Mutating a minibinder against a mycobacterial DUF732 protein

The most distinctive residue of this site is a threonine at the end of a target helix, where side chains from two binder helices converge. The target is a DUF732 domain-containing protein from Mycobacteriaceae, and the design is a 91-residue minibinder. Nobody has measured binding here, so every structure and outcome is a computed prediction.

Target sequence: MTRTRRTVAVAMVAAGLSVFGSAAYAHADTTPDEKFTAAVTALGIPLAPNTDVPAVGHRVCDMLTAALKANAVNPVPAVRGVVTTLENTGMKREQAGGLVKASVAVYCPQHGRFVGR

Starting binder: SEPERIIREMRRDLEEFRREMERLIREIRDEGGSREKVRNMLRSYMRQAREYIREVREAGLSPAEVRLKRRQMRRVLRNFVDFVKAFFMPQ

Computed backbone of the complex, before any changes:
């Protein structure tokens, strides 16, 4: 019966900076903008460098508000239209839906009932 | 007539929107086909807005009602412009 021992390779980080950043500066509270930005990052939505991510969320809310006003009788086409607009930027449908939900939850919660809560 | 004048104003608003979007498209960095994507969205918005104007014209609305429809259209178009700026254009 042959046993093979493998030496565990110890990766020595001798002089490099942490690729995870520093947790020593954890904030006492998370702002709405920080919560939204984290949600967008988790969705994996590609954004140009230096994008004002909270501004994108406010613009999604503005589009949804305007679409709902234009179709006061039935909100379903309004929500679908905003999701379709976001899909047309190149994100997946799941990402577009998640972006709408995150935008509403953080910036326009009065529309929560139209987006699945 | 007053409704017809407002309809002509709505058509001018739509053309102003088109021209503004064409200027923005030239300013967008063309990464990942971003210009083509925005141009496709513009074509879709233009088609939908033309249909909206046609429906408003044919509905027999009072001047006050047509003015409301113009305000609603202008807000939809403005919000799309502002979204494109926020999503596709660096600050």
């Amino acid at each position: 019966m042959t046993r093979t021992r493998r030496t565990v390779a110890v990766a020595m980080v001798a002089a490099g900076l942490s690729v995870f950043g520093s947790a020593a500066y954890a904030h006492a509270d998370t702002t709405p903008d920080e919560k939204f930005t984290a949600a967008v990052t988790a969705l994996g939505i590609p954004l140009a460098p230096n994008t004002d991510v909270p501004a994108v969320g406010h613009r999604v809310c503005d589009m949804l508000t305007a679409a709902l006003k234009a179709n006061a009788v039935n909100p379903v086409p309004a929500v679908r239209g905003v999701v379709t607009t976001l899909e047309n930027t190149g994100m997946k449908r799941e990402q577009a839906g998640g972006l709408v939900k995150a935008s509403v939850a953080v910036y326009c919660p009065q529309h929560g009932r139209f987006v699945g809560r | 007539s007053e409704p017809e004048r407002i309809i002509r104003e709505m058509r001018r608003d739509l053309e102003e929107f088109r021209r503004e979007m064409e200027r923005l498209i030239r300013e967008i960095r063309d990464e990942g086909g971003s210009r083509e994507k925005v141009r496709n969205m513009l074509r879709s918005y233009m088609r939908q807005a033309r249909e909206y104007i046609r429906e408003v014209r044919e509905a027999g609305l009072s001047p006050a009602e047509v003015r409301l429809k113009r305000r609603q259209m202008r807000r939809v178009l403005r919000n799309f412009v502002d979204f494109v700026k926020a999503f596709f254009m660096p600050q």

That threonine is the target's Thr89. The binder's second helix reaches it with Lys37 and Met41, and its third with Phe83, Phe87 and Phe88. The third helix also lies along the target helix bearing Ala55, Arg59, Met63 and Ala66. Each candidate is made from, and compared with, the best design so far, which I call the reference.

As a variant of the starting reference, the candidate with lysine 37 to phenylalanine and tyrosine 45 to methionine is predicted to be a far weaker binder. Both positions are on the second helix, where Lys37 hydrogen-bonds to the backbone of target Thr89 and Tyr45 to target Thr85. Neither new side chain can donate such a bond, and no reliable pose emerges. Losing these polar anchors is a plausible cause, though I cannot divide the blame.

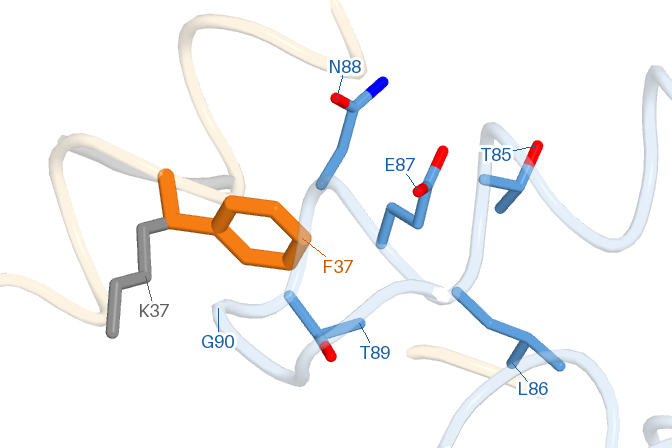
Lysine 37 (gray) to phenylalanine (orange), laid onto the earlier pose, with target residues Thr85 through Gly90 in blue. Dashes in these pictures mark polar contacts in a single prediction; some don't hold up in repeat predictions, and the text doesn't count them.

Consider arginine 75 to valine with phenylalanine 83 to alanine, which greatly worsens predicted binding. On the reference's third helix, Arg75 rests against target Ala66, while Phe83 sits among target Arg59, Met63, Leu86 and Thr89. The candidate cannot be placed with confidence. I suspect a methyl group leaves a hole where the ring bridged two target helices, but the valine may contribute too.

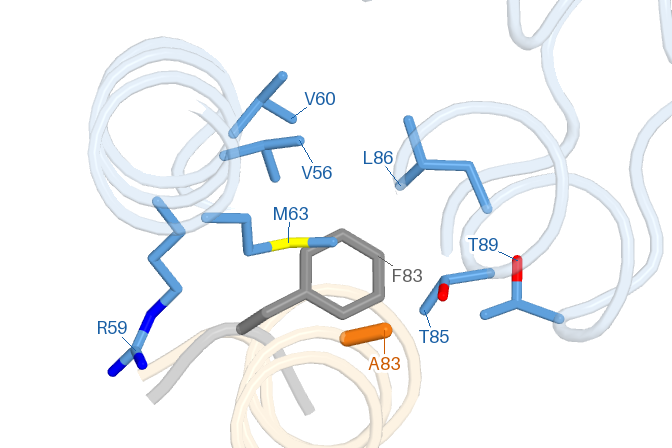
Phenylalanine 83 to alanine, with target Arg59, Met63, Leu86 and Thr89.

My guess from the prediction is that glutamine 72 to tyrosine weakens binding severely. Gln72, on the third helix, only grazes target Lys69 and Ala70, and with tyrosine there is no trustworthy pose. A rigid ring may not fit where a flexible amide does, but such light contacts hardly explain so large a loss.

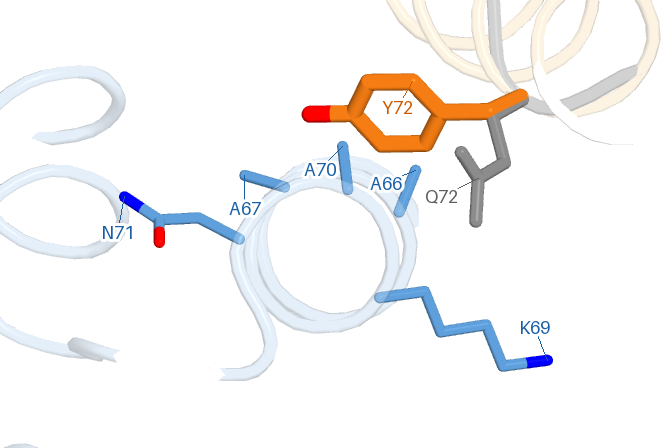
Glutamine 72 to tyrosine, laid onto the earlier pose near target Ala66, Lys69 and Ala70.

If I had to sum up arginine 29 to tryptophan with valine 76 to lysine, it would be much worse in the model. Arg29 sits in a binder loop with no lasting contact, whereas Val76 on the third helix lies against target Ala66. The pose becomes uncertain. A long, charged lysine seems a poor partner for an alanine methyl group, although the tryptophan could also disturb the binder itself.

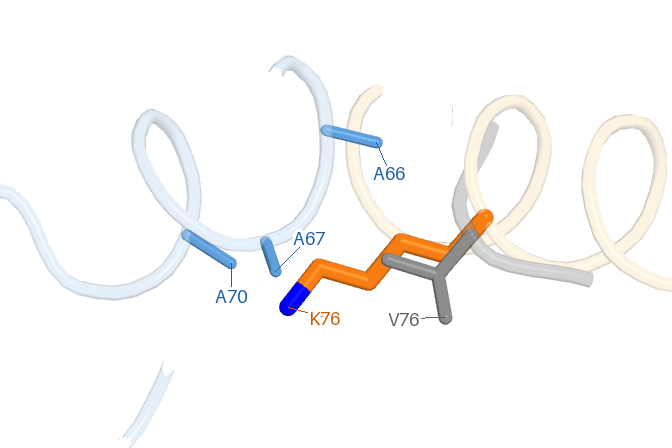
Valine 76 to lysine, laid onto the earlier pose beside target Ala66, Ala67 and Ala70.

As a variant of the reference, phenylalanine 83 to aspartate is expected to bind far more weakly. This time the ring that meets target Arg59, Met63, Leu86 and Thr89 is replaced alone, and no convincing complex remains. One might hope for a salt bridge to that arginine, but the surroundings are largely nonpolar. A short carboxylate probably pays to shed its water while leaving the space unfilled.

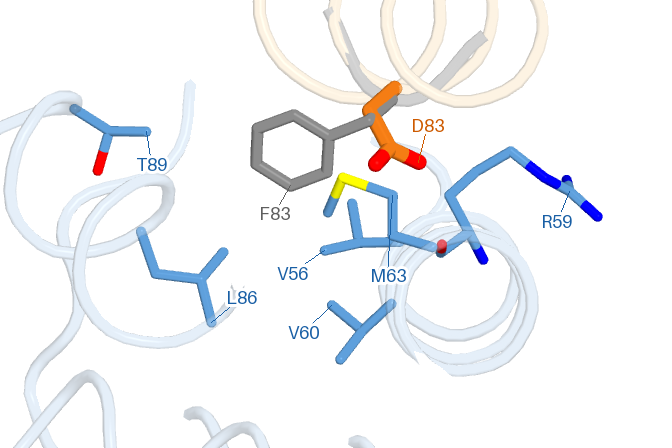
Phenylalanine 83 to aspartate, laid onto the earlier pose among target Arg59, Met63, Leu86 and Thr89.

Consider phenylalanine 80 to tyrosine, which sharply worsens modelled binding. Phe80 leans from the third helix onto target Thr85, and adding just a hydroxyl leaves the binder without a dependable pose. I infer that the tip of the ring has either no spare room or no partner for a polar group.

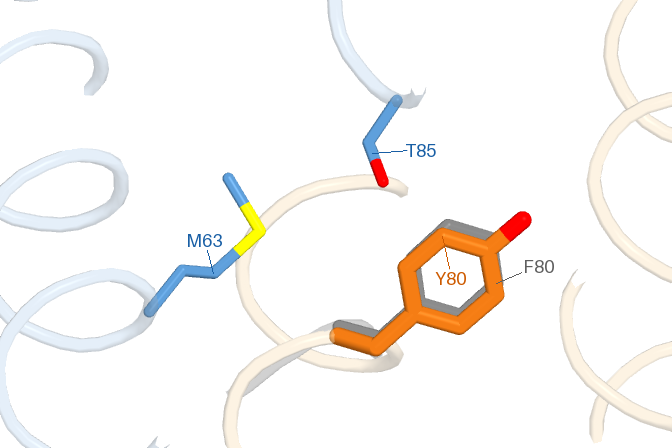
Phenylalanine 80 to tyrosine, with target Met63 and Thr85.

My reading of the prediction is that alanine 86 to threonine strengthens binding greatly. Near the end of the third helix, Ala86 touches target Ala55 and Val56. Threonine keeps both and also reaches target Arg59, so its small branched side chain probably fills space that alanine leaves open. This candidate becomes the reference.

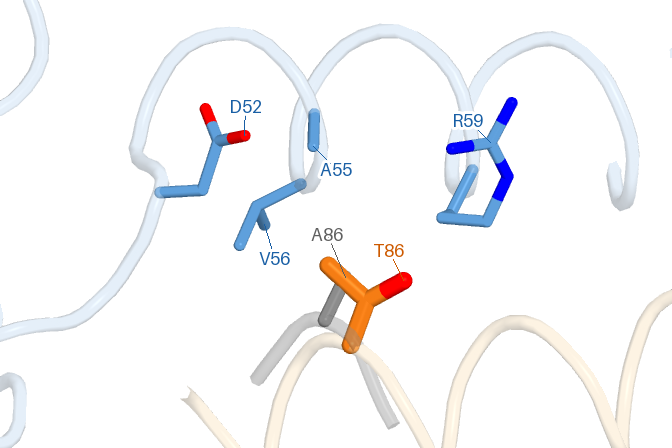
Alanine 86 to threonine, with target Ala55, Val56 and Arg59.

Summed up briefly, aspartate 82 to asparagine is predicted to be far worse. Asp82 on the third helix only brushes target Arg59. Asparagine instead hydrogen-bonds to the backbone of target Asn88, with the binder in a different pose. The new bond therefore belongs to another arrangement and is no simple addition to the old interface. The contacts do not tell me why the binder moves.

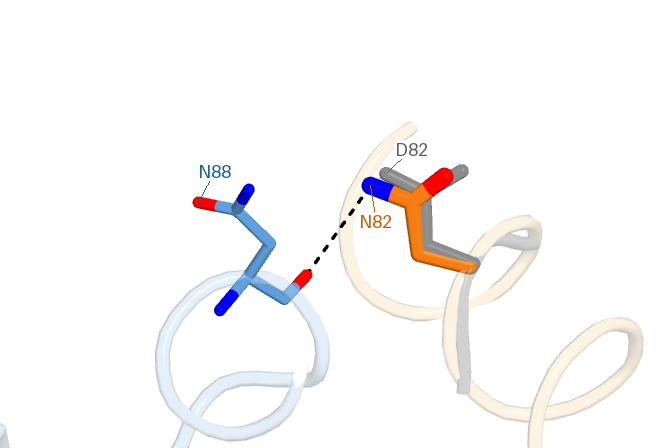
Aspartate 82 to asparagine near target Asn88, with the old binder laid onto the new pose.

As a variant of the reference, aspartate 82 to glutamate with glutamine 91 to asparagine is computed to be a weaker binder. The longer glutamate settles against target Arg59, and binder Thr86 gains a hydrogen bond to the same arginine. At the binder's tail, residue 91 skims target Asn50 before and after. These apparent gains do not account for the decline, and neither mutation is kept.

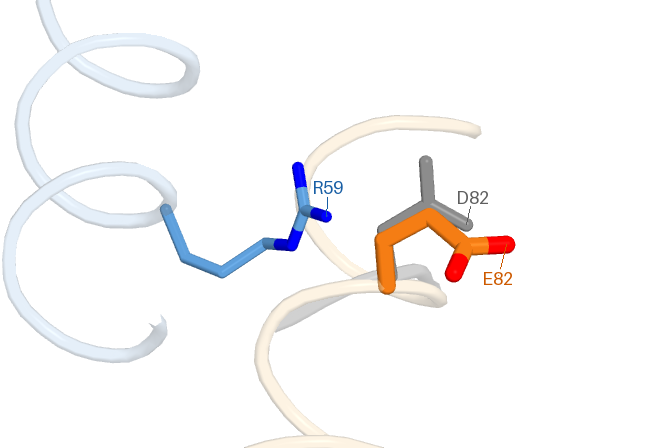
Aspartate 82 to glutamate, with target Arg59.

Consider lysine 37 to arginine with asparagine 79 to alanine, which improves predicted binding. Arginine gives up the lysine's backbone hydrogen bond but lies across target Gly90 as well as Thr89. On the third helix, alanine loses the asparagine's bond to the backbone of target Asp62 while staying against Asp62 and Met63. Binder Arg75 also comes off target Ala66. Broader packing by arginine or less polar burial with alanine could outweigh these losses, and I cannot credit either alone. Both join Thr86 in the new reference.

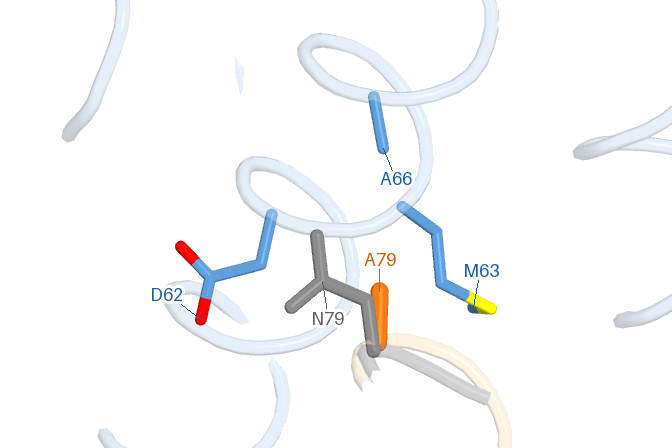
Asparagine 79 to alanine, with target Asp62, Met63 and Ala66.

My guess, going by the model, is that phenylalanine 80 to arginine with aspartate 82 to glutamate weakens binding drastically. The reference has Phe80 against target Thr85 and Asp82 just within reach of target Arg59, while the candidate has no credible pose. Together with the tyrosine result, this suggests that binder position 80 dislikes polar groups, although the glutamate has also appeared in a poorer candidate.

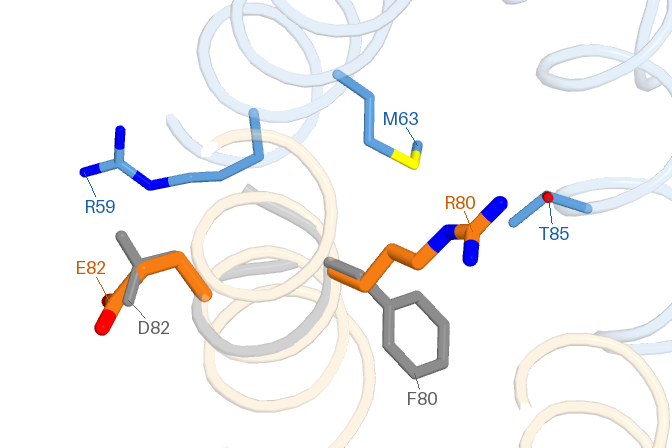
Phenylalanine 80 to arginine and aspartate 82 to glutamate, with target Arg59, Met63 and Thr85.

If I had to sum up tyrosine 45 to arginine with alanine 79 to isoleucine, the computed verdict would be much worse. Arginine scarcely reaches target Thr85, so the tyrosine's hydrogen bond is gone, while isoleucine still meets target Asp62 and Met63. Binder Arg37 trades its packing on target Thr89 and Gly90 for a bond to the Asn88 backbone, and binder Met41 leaves Thr89. Binder Phe83 and Phe87 pick up target Thr85 and Leu86, respectively. The second helix seems to sit less well, and either mutation could be responsible.

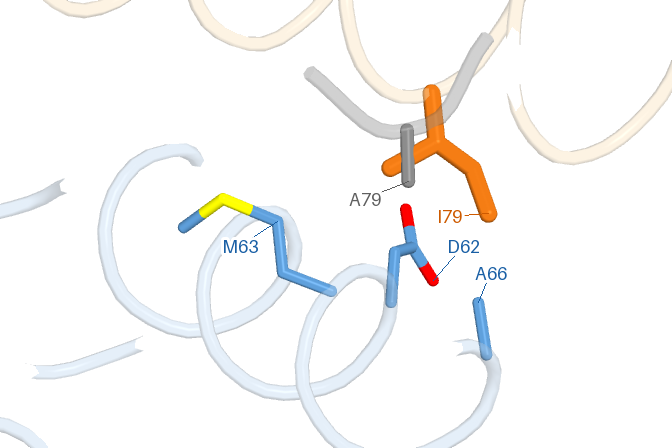
Alanine 79 to isoleucine, with target Asp62, Met63 and Ala66.

As a variant of the reference, aspartate 82 to glycine with phenylalanine 87 to tyrosine is predicted to be about equally effective. At the end of the third helix, tyrosine keeps the ring's contacts with target Leu47, Val56, Thr89 and Met91 and adds a hydrogen bond to the backbone of target Pro46. Glycine, like aspartate, hardly meets target Arg59, and binder Met41 gains target Thr85. A charge at binder position 82 thus appears dispensable here, though the two effects could be cancelling. The reference stands.

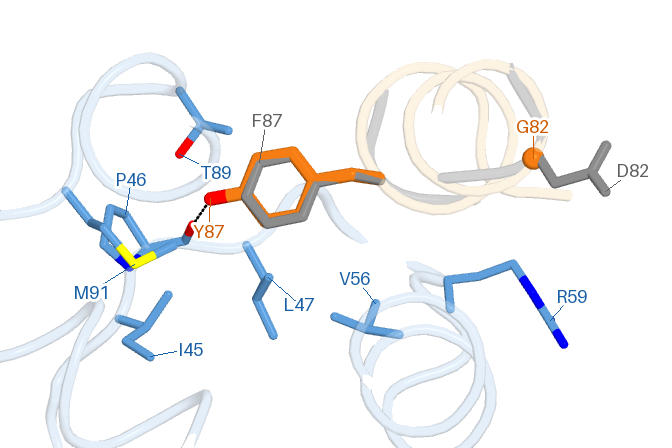
Phenylalanine 87 to tyrosine and aspartate 82 to glycine, with target Pro46, Leu47, Val56, Arg59 and Met91.

Consider tyrosine 45 to leucine with arginine 47 to lysine, which makes expected binding far worse. Both sit on the second helix, but position 47 has no persistent contact with either side chain. Leucine loses the hydrogen bond to target Thr85 and finds nothing steady in exchange, making it the likelier cause, although this pair alone cannot establish that.

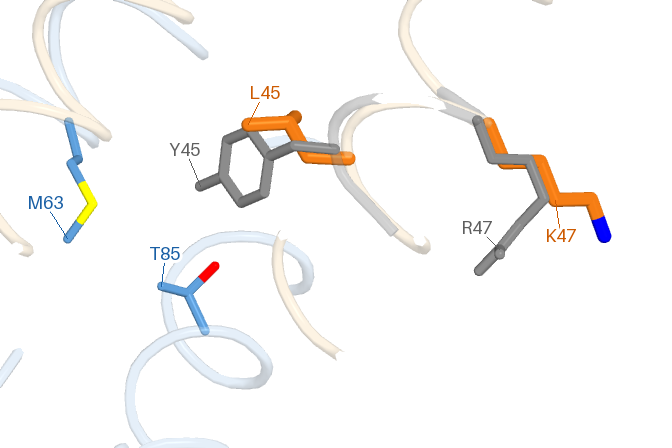
Tyrosine 45 to leucine and arginine 47 to lysine, with target Met63 and Thr85.

My reading of the model is that phenylalanine 80 to histidine with proline 90 to glutamine weakens binding a great deal. Histidine lies against target Met63 instead of Thr85. In the binder's tail, Pro90 rests on target Asn50 and Thr51, whereas glutamine keeps Thr51 and bonds to the backbone of target Asp52. Binder Arg37 and Phe83 gain target Asn88 and Thr85, respectively, but binder Met41 loses target Thr89. A more polar residue at 80 again accompanies a loss, though removing proline may also loosen the tail.

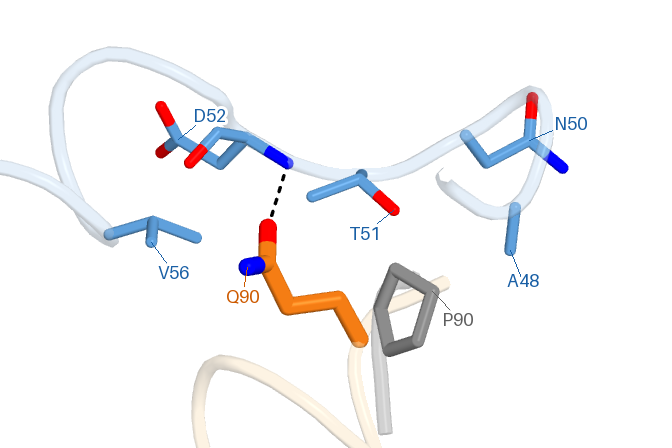
Proline 90 to glutamine, with target Asn50, Thr51 and Asp52.

In a word, the prediction for phenylalanine 87 to tryptophan is neutral. The larger ring retains target Leu47, Val56, Thr89 and Met91 and extends to Ile45. Meanwhile binder Arg37 slips off target Gly90, and binder Met41 off target Thr89. The pocket seems to accept a bigger aromatic, with the local gain perhaps offset next door. Phenylalanine stays.

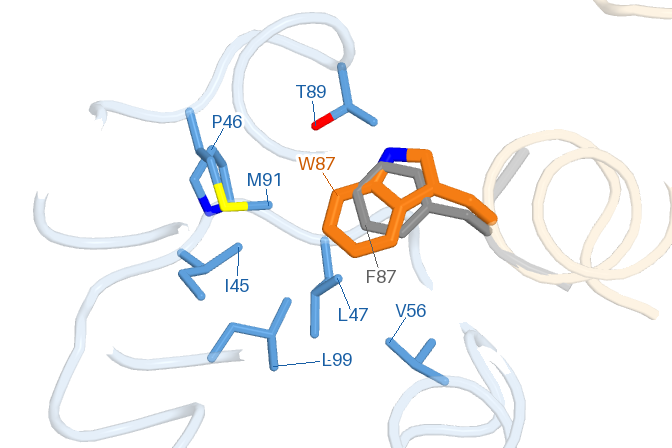
Phenylalanine 87 to tryptophan, with target Ile45, Leu47, Val56, Thr89 and Met91.

As a variant of the reference, arginine 37 to valine is modelled as a weaker binder. Valine still touches target Thr89 but no longer covers Gly90. It is probably too short to lie across the end of the target helix as arginine does, and it is not carried forward.

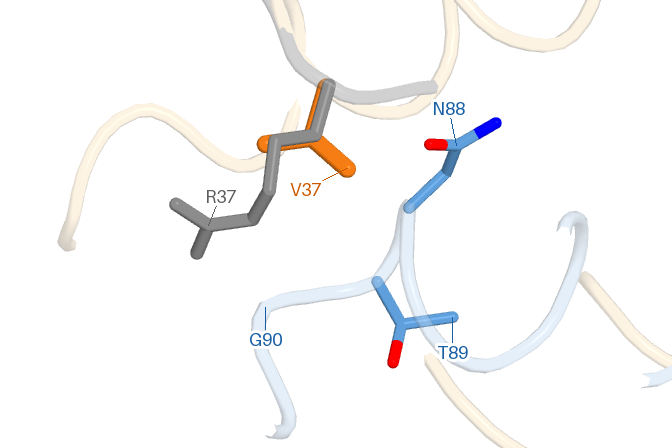
Arginine 37 to valine, with target Asn88, Thr89 and Gly90.

Consider tyrosine 45 to leucine on its own, which greatly worsens predicted binding. The hydrogen bond to target Thr85 disappears, and leucine makes no lasting contact. Binder Phe83 picks up Thr85, while binder Met41 loses target Thr89. This mutation is therefore damaging without any change at binder position 47. Tyrosine presumably supplies both the reach and the hydroxyl to tie the second helix to the target.

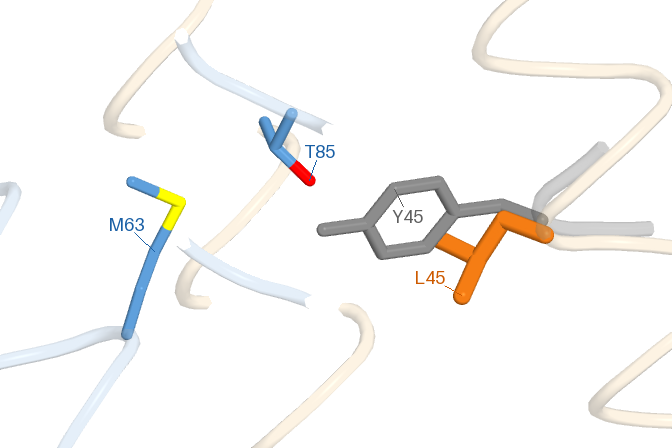
Tyrosine 45 to leucine, with target Met63 and Thr85.

The best design overall carries alanine 86 to threonine, lysine 37 to arginine and asparagine 79 to alanine. It is predicted to bind far better than the start, with a confidently modelled interface.

Final binder: SEPERIIREMRRDLEEFRREMERLIREIRDEGGSRERVRNMLRSYMRQAREYIREVREAGLSPAEVRLKRRQMRRVLRAFVDFVKTFFMPQ

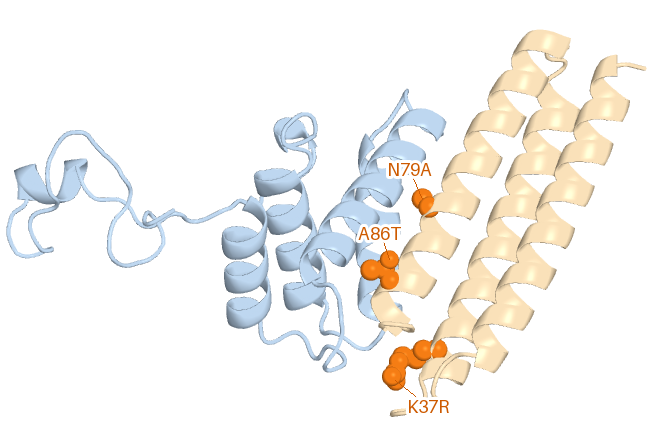
The whole final complex, with the target pale blue, the binder pale orange and the changed binder side chains Arg37, Ala79 and Thr86 as orange spheres.

For this target, the predictions favor an aromatic core on the binder's third helix: Phe80 against target Thr85, Phe83 between the target helices, and Phe87 among target Leu47, Val56, Thr89 and Met91. Position 87 accepts other large aromatics without clear gain, whereas every candidate that alters 80 or 83 fares much worse. Along the target helix from Ala55 to Ala66, they favor the binder's compact Thr86, Ala79 and Val76, although only the threonine is tested alone. On the second helix they favor Tyr45, bonded to target Thr85, and a long, flexible Arg37 that joins Met41 over target Thr89.

The changes to avoid, on these predictions, are polar or charged groups at binder positions 80 and 83, loss of the tyrosine at 45, and a tyrosine in place of Gln72, which in the final model bonds to the backbone of target Lys69. Even the lightly engaged binder Asp82 deserves caution. An extra hydrogen bond is no assurance of progress here, and the favored designs keep the aromatic core and Tyr45 intact while adjusting the packing around them.